Side-chain substitutions in a nanobody against a PABC domain-containing protein

The target was a PABC domain-containing protein from Bilateria: MLAAAPPQEQKQMLGERLFPLIQTMHSNLAGKITGMLLEIDNSELLHMLESPESLRSKVDEAVVVLRAHHAKKEAAQKVGAVATATS

The starting nanobody, numbered sequentially rather than by an antibody scheme, was: QVQLQESGGGLVQAGGSLRLSCAASEHSSSIHILGWFRQAPGKEREFVAAIRVLSGSTYYADSVKGRFTISRDNAKRTQYLQMSSLKPEDTAVYYCAADLSFVPSSDDEEYDYWGQGTQVTVSS

Computed backbone of the complex, before any changes:
Amino acid sequence: MLAAAPPQEQKQMLGERLFPLIQTMHSNLAGKITGMLLEIDNSELLHMLESPESLRSKVDEAVVVLRAHHAKKEAAQKVGAVATATS
Amino acid sequence: QVQLQESGGGLVQAGGSLRLSCAASEHSSSIHILGWFRQAPGKEREFVAAIRVLSGSTYYADSVKGRFTISRDNAKRTQYLQMSSLKPEDTAVYYCAADLSFVPSSDDEEYDYWGQGTQVTVSS
Repeated sequence: MLAAAPPQEQKQMLGERLFPLIQTMHSNLAGKITGMLLEIDNSELLHMLESPESLRSKVDEAVVVLRAHHAKKEAAQKVGAVATATS
Repeated sequence: QVQLQESGGGLVQAGGSLRLSCAASEHSSSIHILGWFRQAPGKEREFVAAIRVLSGSTYYADSVKGRFTISRDNAKRTQYLQMSSLKPEDTAVYYCAADLSFVPSSDDEEYDYWGQGTQVTVSS
């Protein structure tokens, strides 16, 4: 079924299968994590669906990236607030 | 990086129609959700509509459901907001937004990329 679908539809189908699994690990970030992981080749995504360890590994990597982005965003906001107050 | 450009805003009489467009840069292949938000003077920015890029599924705020239609032309990498039965309460700056998340959200803080906005004014 998946292999017969157009490539874009394949990504949607893979995302729909990955999202609930990722949601059990990270309820609030699951959407962003799933979106990030869909850039991976479809053959590897299929492997991740069959391998909980592979999925967890990729999810953990994505969480590190997302947490770094949040920390950078908060730091930029704090720097901006300080600059406004001192000028 | 993804850049979004809105167009099609303007002045229209109540009951009228208007079509907004939002073009995305060719760097947008990882965007999964496209949306529209609006902000009236003195009010917080509010969700209007969203569309899933991959499936075409659409989502609407209750205040616009049945009057507004979001759509996407995949060949042009352009999304549209068709607004009908416009009311003075629809007067706002309308923003196009894009989200890397697999699932849609009505929370503007979830969206990663934003356009500059286009003014829509509905006269009574």

Every structure and outcome here reflects a computed view of the interface, not a laboratory measurement.

The first design put Val53Asn and Ser101Glu into the binder, and in terms of predicted binding it was a large step backward from the start, our first incumbent. In CDR2, Val53 had hydrogen-bonded through its backbone to target Gln8, while Ser101 in CDR3 had rested against target Gly31 and Lys32. No reliable pose emerged, perhaps because glutamate was too large for that spot.

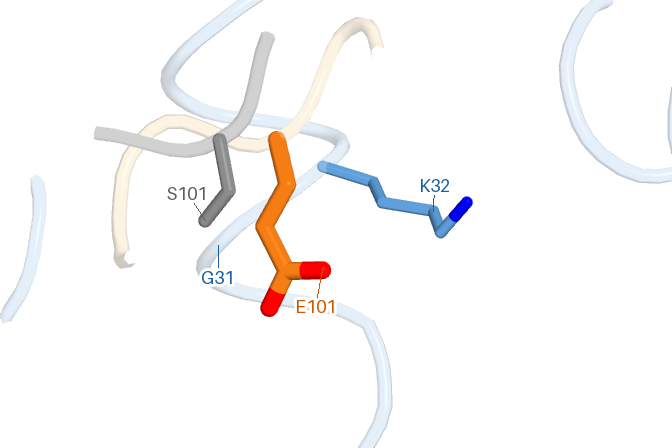
Ser101Glu is shown near target Gly31 and Lys32, with the old side chain gray, the new one orange and the target's residues blue. The close-ups each come from a single predicted structure, whose polar contacts are dashed; the discussion ignores those that don't recur across predictions.

Against the incumbent, Ser30Asn with Asp99Trp likely lost on binding, and heavily. Ser30 in CDR1 had touched target Glu39, and Asp99 in CDR3 had formed a salt bridge with target Lys32. Trading that charge for a bulky ring may be why the binder could not be placed with confidence.

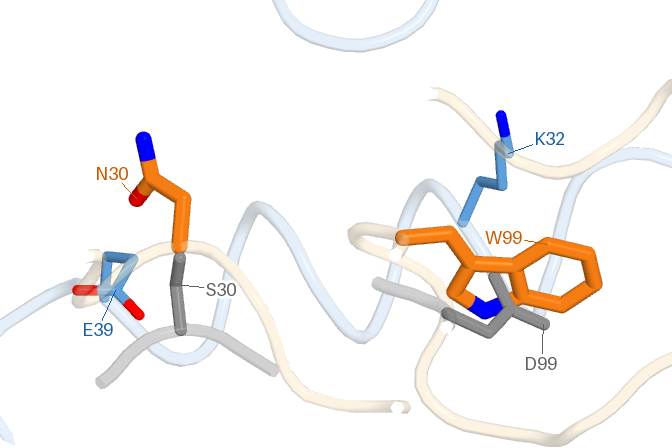
Ser30Asn and Asp99Trp appear with target Lys32 and Glu39.

I'd call the next pair, Leu54Tyr and Phe102Tyr, a predicted loser for binding by a wide margin. Leu54 in CDR2 had leaned on target Gln8, Lys11 and Gln12. Phe102 in CDR3 had nestled among the target's helices, against Gln12, Gly15, Glu16, Phe19, Thr34 and Leu38, with a backbone hydrogen bond to Gly31. An added hydroxyl might suit that pocket poorly, but the pose was too uncertain to tell.

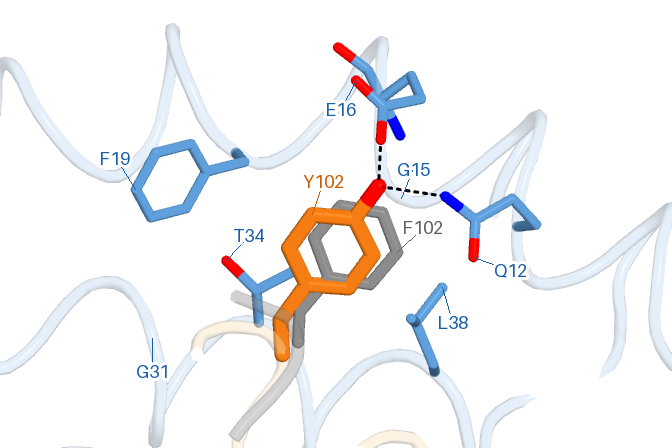
Phe102Tyr is shown among target Gly15, Glu16, Phe19, Thr34 and Leu38.

Given Ser29Arg and His32Arg, both in CDR1, the next design was expected to surpass the incumbent in binding. Ser29 had lacked a steady partner, and Arg29 only grazed target Glu39. Arg32 kept the histidine's hydrogen bond to the target's Gly35 backbone and its contact with Leu38, and added a salt bridge to Glu39. Elsewhere, binder Leu100 met target Lys32 and Met36, binder Asp112 paired with target Lys73, and binder Val53 let go of target Gln8. Long, positive side chains plausibly suited the acidic spot at Glu39, and both were carried forward in the new incumbent.

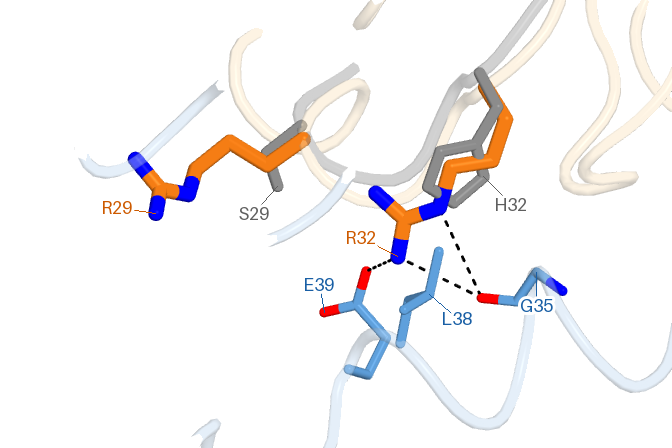
His32Arg and Ser29Arg appear with target Gly35, Leu38 and Glu39.

With Ser101Pro and Val103Met in place, the target was predicted to be engaged far worse than by the incumbent. These CDR3 positions flanked Phe102, with Ser101 against target Gly31 and Lys32, and Val103 against target Phe19. Proline may have bent the loop, or methionine crowded it, but there was no dependable pose to check.

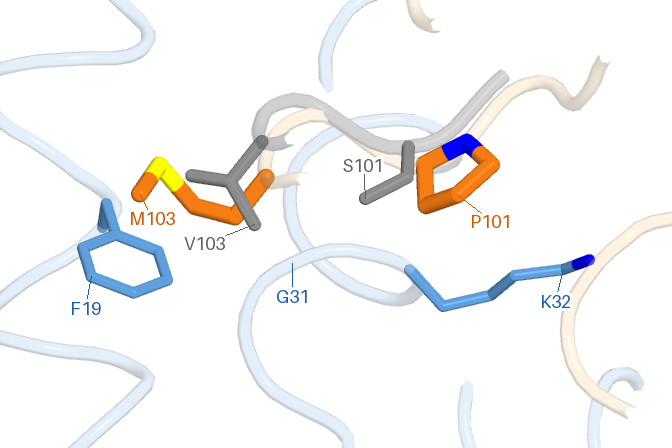
Ser101Pro and Val103Met are drawn with target Phe19, Gly31 and Lys32.

In terms of modelled binding, Leu54Tyr with Phe102Lys was a major step backward. Leu54 had been touching target Lys11 and Gln12, and Phe102 had filled its pocket. The variant found no settled position, possibly because burying a charge in place of an aromatic ring is costly.

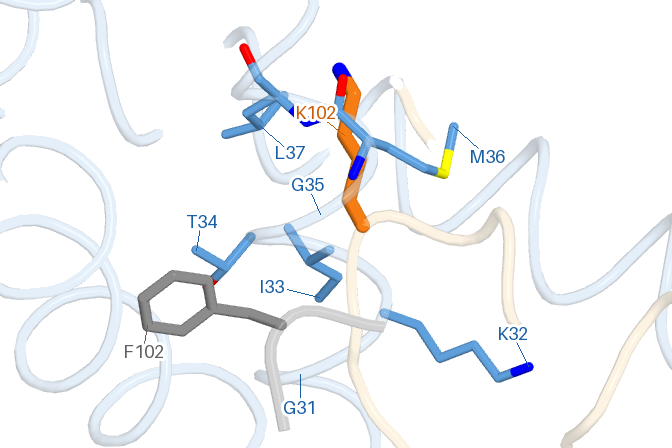
Phe102Lys, laid onto the earlier design's pose, is shown beside target Gly31 through Leu37.

Against the incumbent, Phe102Glu with Val103Ser likely lost badly on binding. Both original side chains had offered nonpolar surface to target Phe19. Their polar replacements gave no trustworthy pose, consistent with a need for hydrophobic contact there.

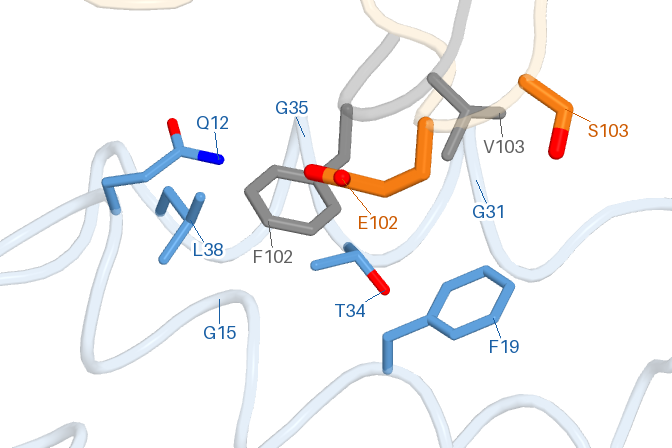
Phe102Glu and Val103Ser appear with target Gly15, Phe19, Thr34 and Leu38.

I'd call Arg32Thr with Ser101Gln a heavy loser for predicted binding. Threonine was probably too short to reproduce the arginine's bonds to target Gly35 and Glu39, and glutamine may have crowded target Gly31 and Lys32 where serine had fitted. The binder's placement remained unresolved.

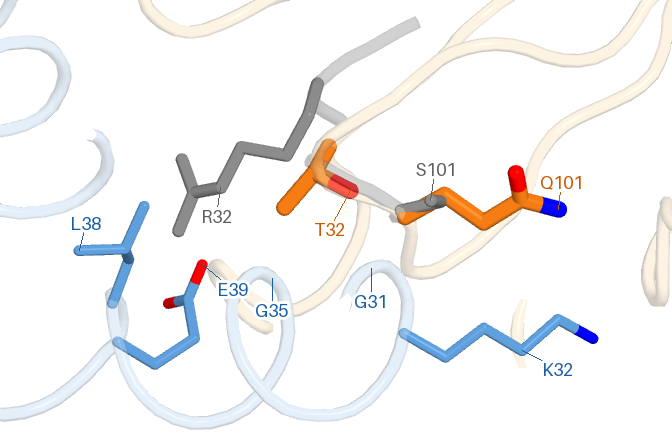
Ser101Gln and Arg32Thr are shown with target Gly31, Lys32, Gly35, Leu38 and Glu39.

Given Arg32Gln and Arg52Ser, the design was expected to fall short of the incumbent in binding. Gln32 merely brushed target Gly35 and Leu38, without the hydrogen bond or the bridge to Glu39. In CDR2, Arg52 had paired with target Glu16, whereas Ser52 hardly reached target Gln12. Losing charge pairing at both sites probably contributed.

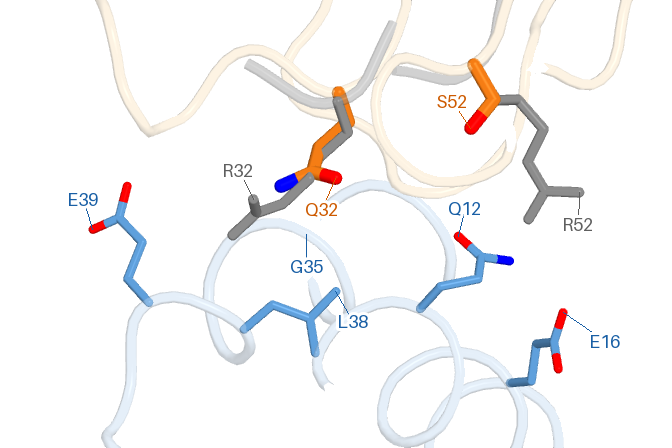
Arg32Gln and Arg52Ser appear with target Gln12, Glu16, Gly35, Leu38 and Glu39.

With Leu54Pro and Phe102Tyr in place, computed engagement was far worse than the incumbent's. Pro54 lost target Lys11 and only skimmed Gln12. Tyr102 stayed in the pocket and hydrogen-bonded to target Glu16, but gave up Gln12. Binder Ser101 gained hydrogen bonds to the target's backbone, while binder Ser55 and Leu100 lost their packing. The new polar bonds apparently did not repay what was lost.

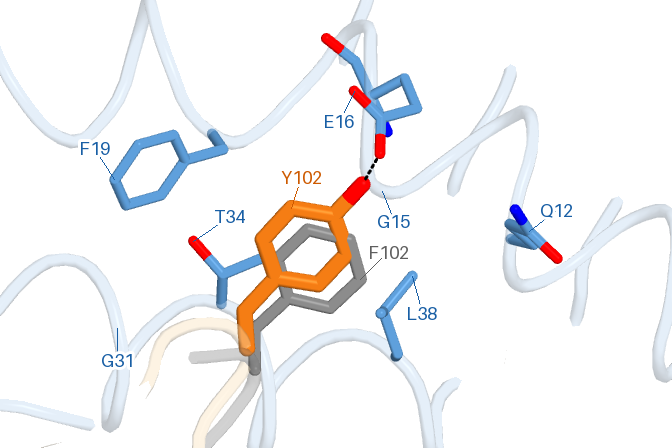
Phe102Tyr is drawn with target Gln12, Glu16, Phe19 and Gly31.

In terms of predicted binding, Arg52Lys with Phe102Gly was a long step backward. Lysine retained the charge that had paired with target Glu16, but glycine removed the pocket-filling ring altogether. I suspect the missing ring mattered more, though no credible pose was available to separate them.

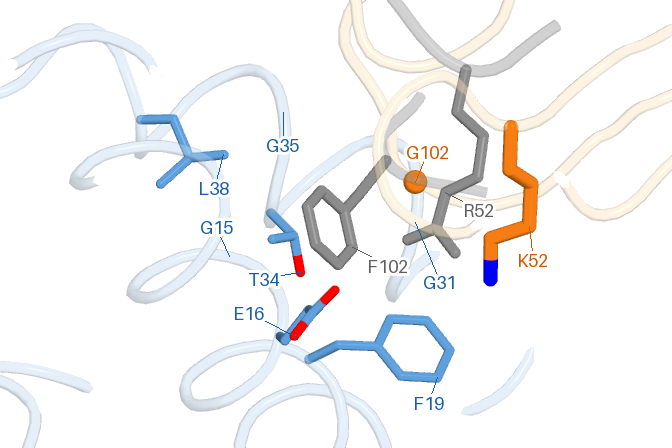
Phe102Gly and Arg52Lys are shown with target Glu16, Phe19, Thr34 and Leu38.

Against the incumbent, Ser30Gly with Val103Thr was predicted to lose on binding. Gly30 replaced serine's packing with a backbone hydrogen bond to target Glu39, and Thr103 still met target Phe19, but binder Leu100 came away from target Lys32 and Met36. A looser CDR1 or a more polar neighbour for Phe19 might explain it.

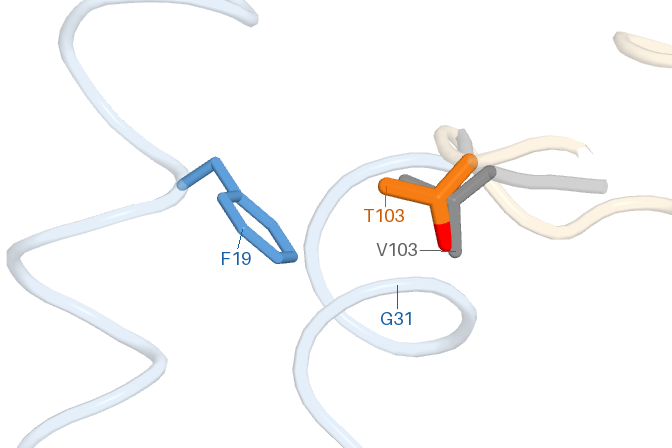
Val103Thr appears with target Phe19 and Gly31.

I'd call Leu54Tyr with Phe102Leu a predicted loser for binding by a long way, and its pose was uncertain. Leucine is hydrophobic, but may have filled the pocket less well than a flat ring. However, every design with Tyr54 fared badly, so replacing the leucine beside target Lys11 and Gln12 could share the blame.

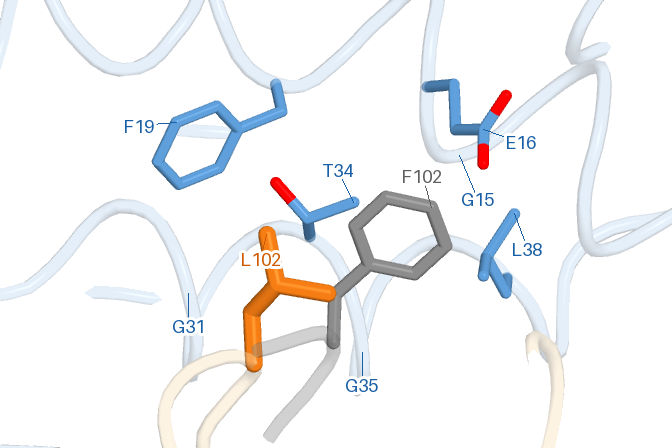
Phe102Leu is shown among target Gly15, Phe19, Thr34 and Leu38.

Given Asp99Ser and Leu100Tyr in CDR3, the design was expected to surpass the incumbent in binding. Ser99 surrendered the salt bridge and scarcely touched target Lys32. Tyr100 kept the leucine's contacts with target Lys32 and Met36 and extended to Gly35, although binder Leu54 lost target Lys11 and binder Ser55 lost target Gln12. A broad ring may cover the surface beside a glycine well, but neither substitution was tested alone. Both went into the new incumbent.

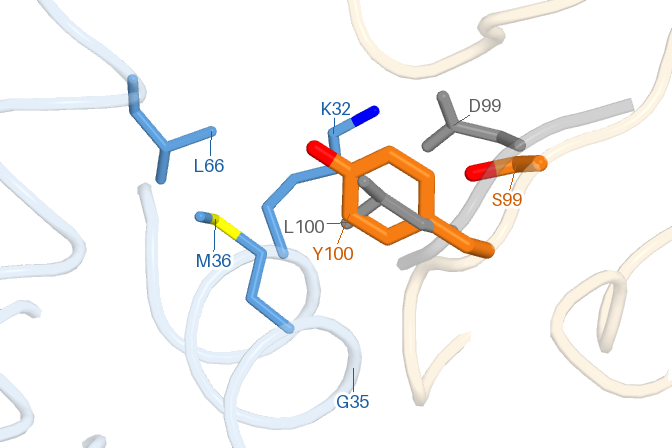
Leu100Tyr and Asp99Ser are drawn with target Lys32, Gly35, Met36 and Leu66.

With Tyr100Thr and Ser101Asn in place, predicted engagement was far worse than the incumbent's, with no convincing pose. Threonine probably could not span target Lys32, Gly35 and Met36, and asparagine may have disturbed the hydrogen bond that Ser101 now made to the target's Gly31 backbone.

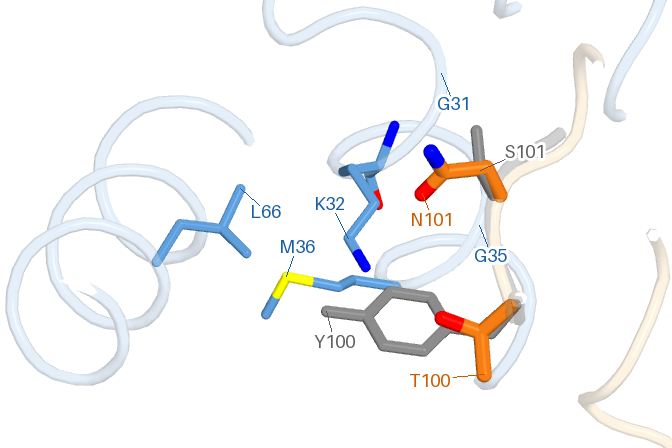
Tyr100Thr and Ser101Asn, laid onto the earlier design's pose, appear with target Gly31, Lys32, Gly35 and Met36.

In terms of computed binding, Arg32Thr with Tyr100Glu was a severe setback. Arg32 had held target Gly35 and Leu38, and Tyr100 had covered the adjoining surface. Replacing both may have stripped the hold on that helix, though the complex could not be modelled reliably.

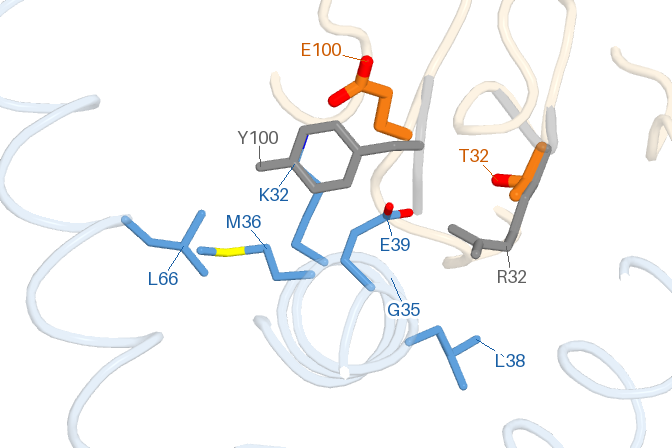
Tyr100Glu and Arg32Thr, laid onto the earlier design's pose, appear with target Lys32, Gly35, Met36, Leu38 and Glu39.

Against the incumbent, Tyr100Phe with Phe102Tyr likely lost on binding. Phe100 kept target Lys32 and Met36 but exchanged Gly35 for Leu66. Tyr102 again hydrogen-bonded to target Glu16 and lost Gln12, while binder Arg52 and Leu54 regained target Glu16 and Lys11, respectively. These contacts did not clearly explain the decline.

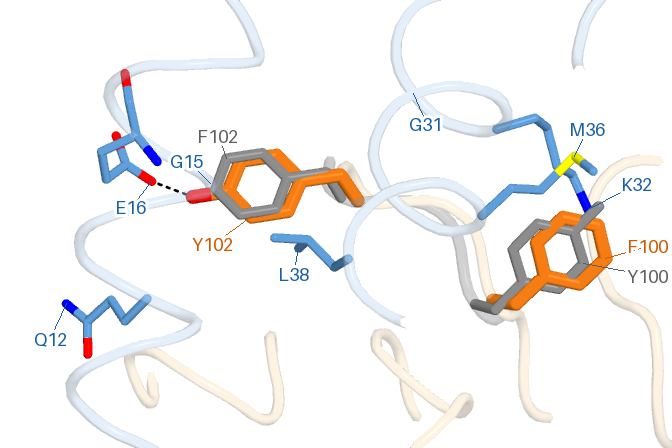
Phe102Tyr and Tyr100Phe are shown with target Gln12, Glu16, Lys32 and Met36.

The best design overall carried Ser29Arg, His32Arg, Asp99Ser and Leu100Tyr, had a confidently modelled interface, and was predicted to bind far better than the start: QVQLQESGGGLVQAGGSLRLSCAASEHSRSIRILGWFRQAPGKEREFVAAIRVLSGSTYYADSVKGRFTISRDNAKRTQYLQMSSLKPEDTAVYYCAASYSFVPSSDDEEYDYWGQGTQVTVSS

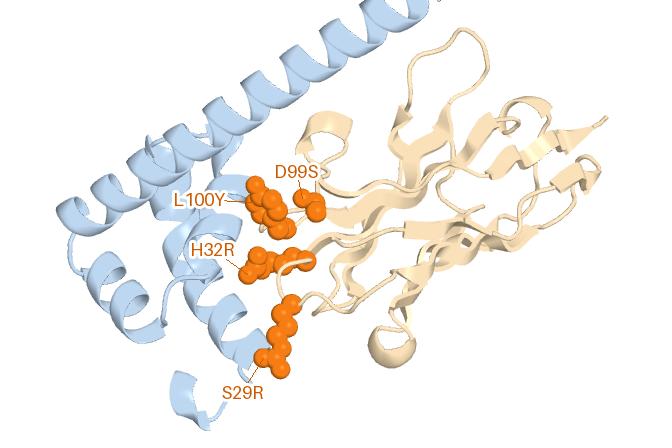
The whole final complex is shown with the target pale blue, the binder pale orange and the side chains that differ from the start as orange spheres.

So what did this target want? The predictions favored a binder with phenylalanine at 102 in the pocket between helices, tyrosine at 100 across target Lys32, Gly35 and Met36, a small serine at 101, and valine at 103 against target Phe19. They also favored a long, positive arginine at binder position 32, reaching the target's Gly35 backbone near Glu39. Around that core, binder Leu54 touched target Gln12, and binder Glu109 and Asp112 paired with target Lys73 and Lys32, respectively.

The predictions disfavored designs that replaced the binder's Phe102 or Leu54, enlarged Ser101, shortened Arg32, or put a small polar or acidic residue at 100, and extra hydrogen bonds were no guarantee of improvement. Because substitutions always came in pairs, each single-position preference remains an inference.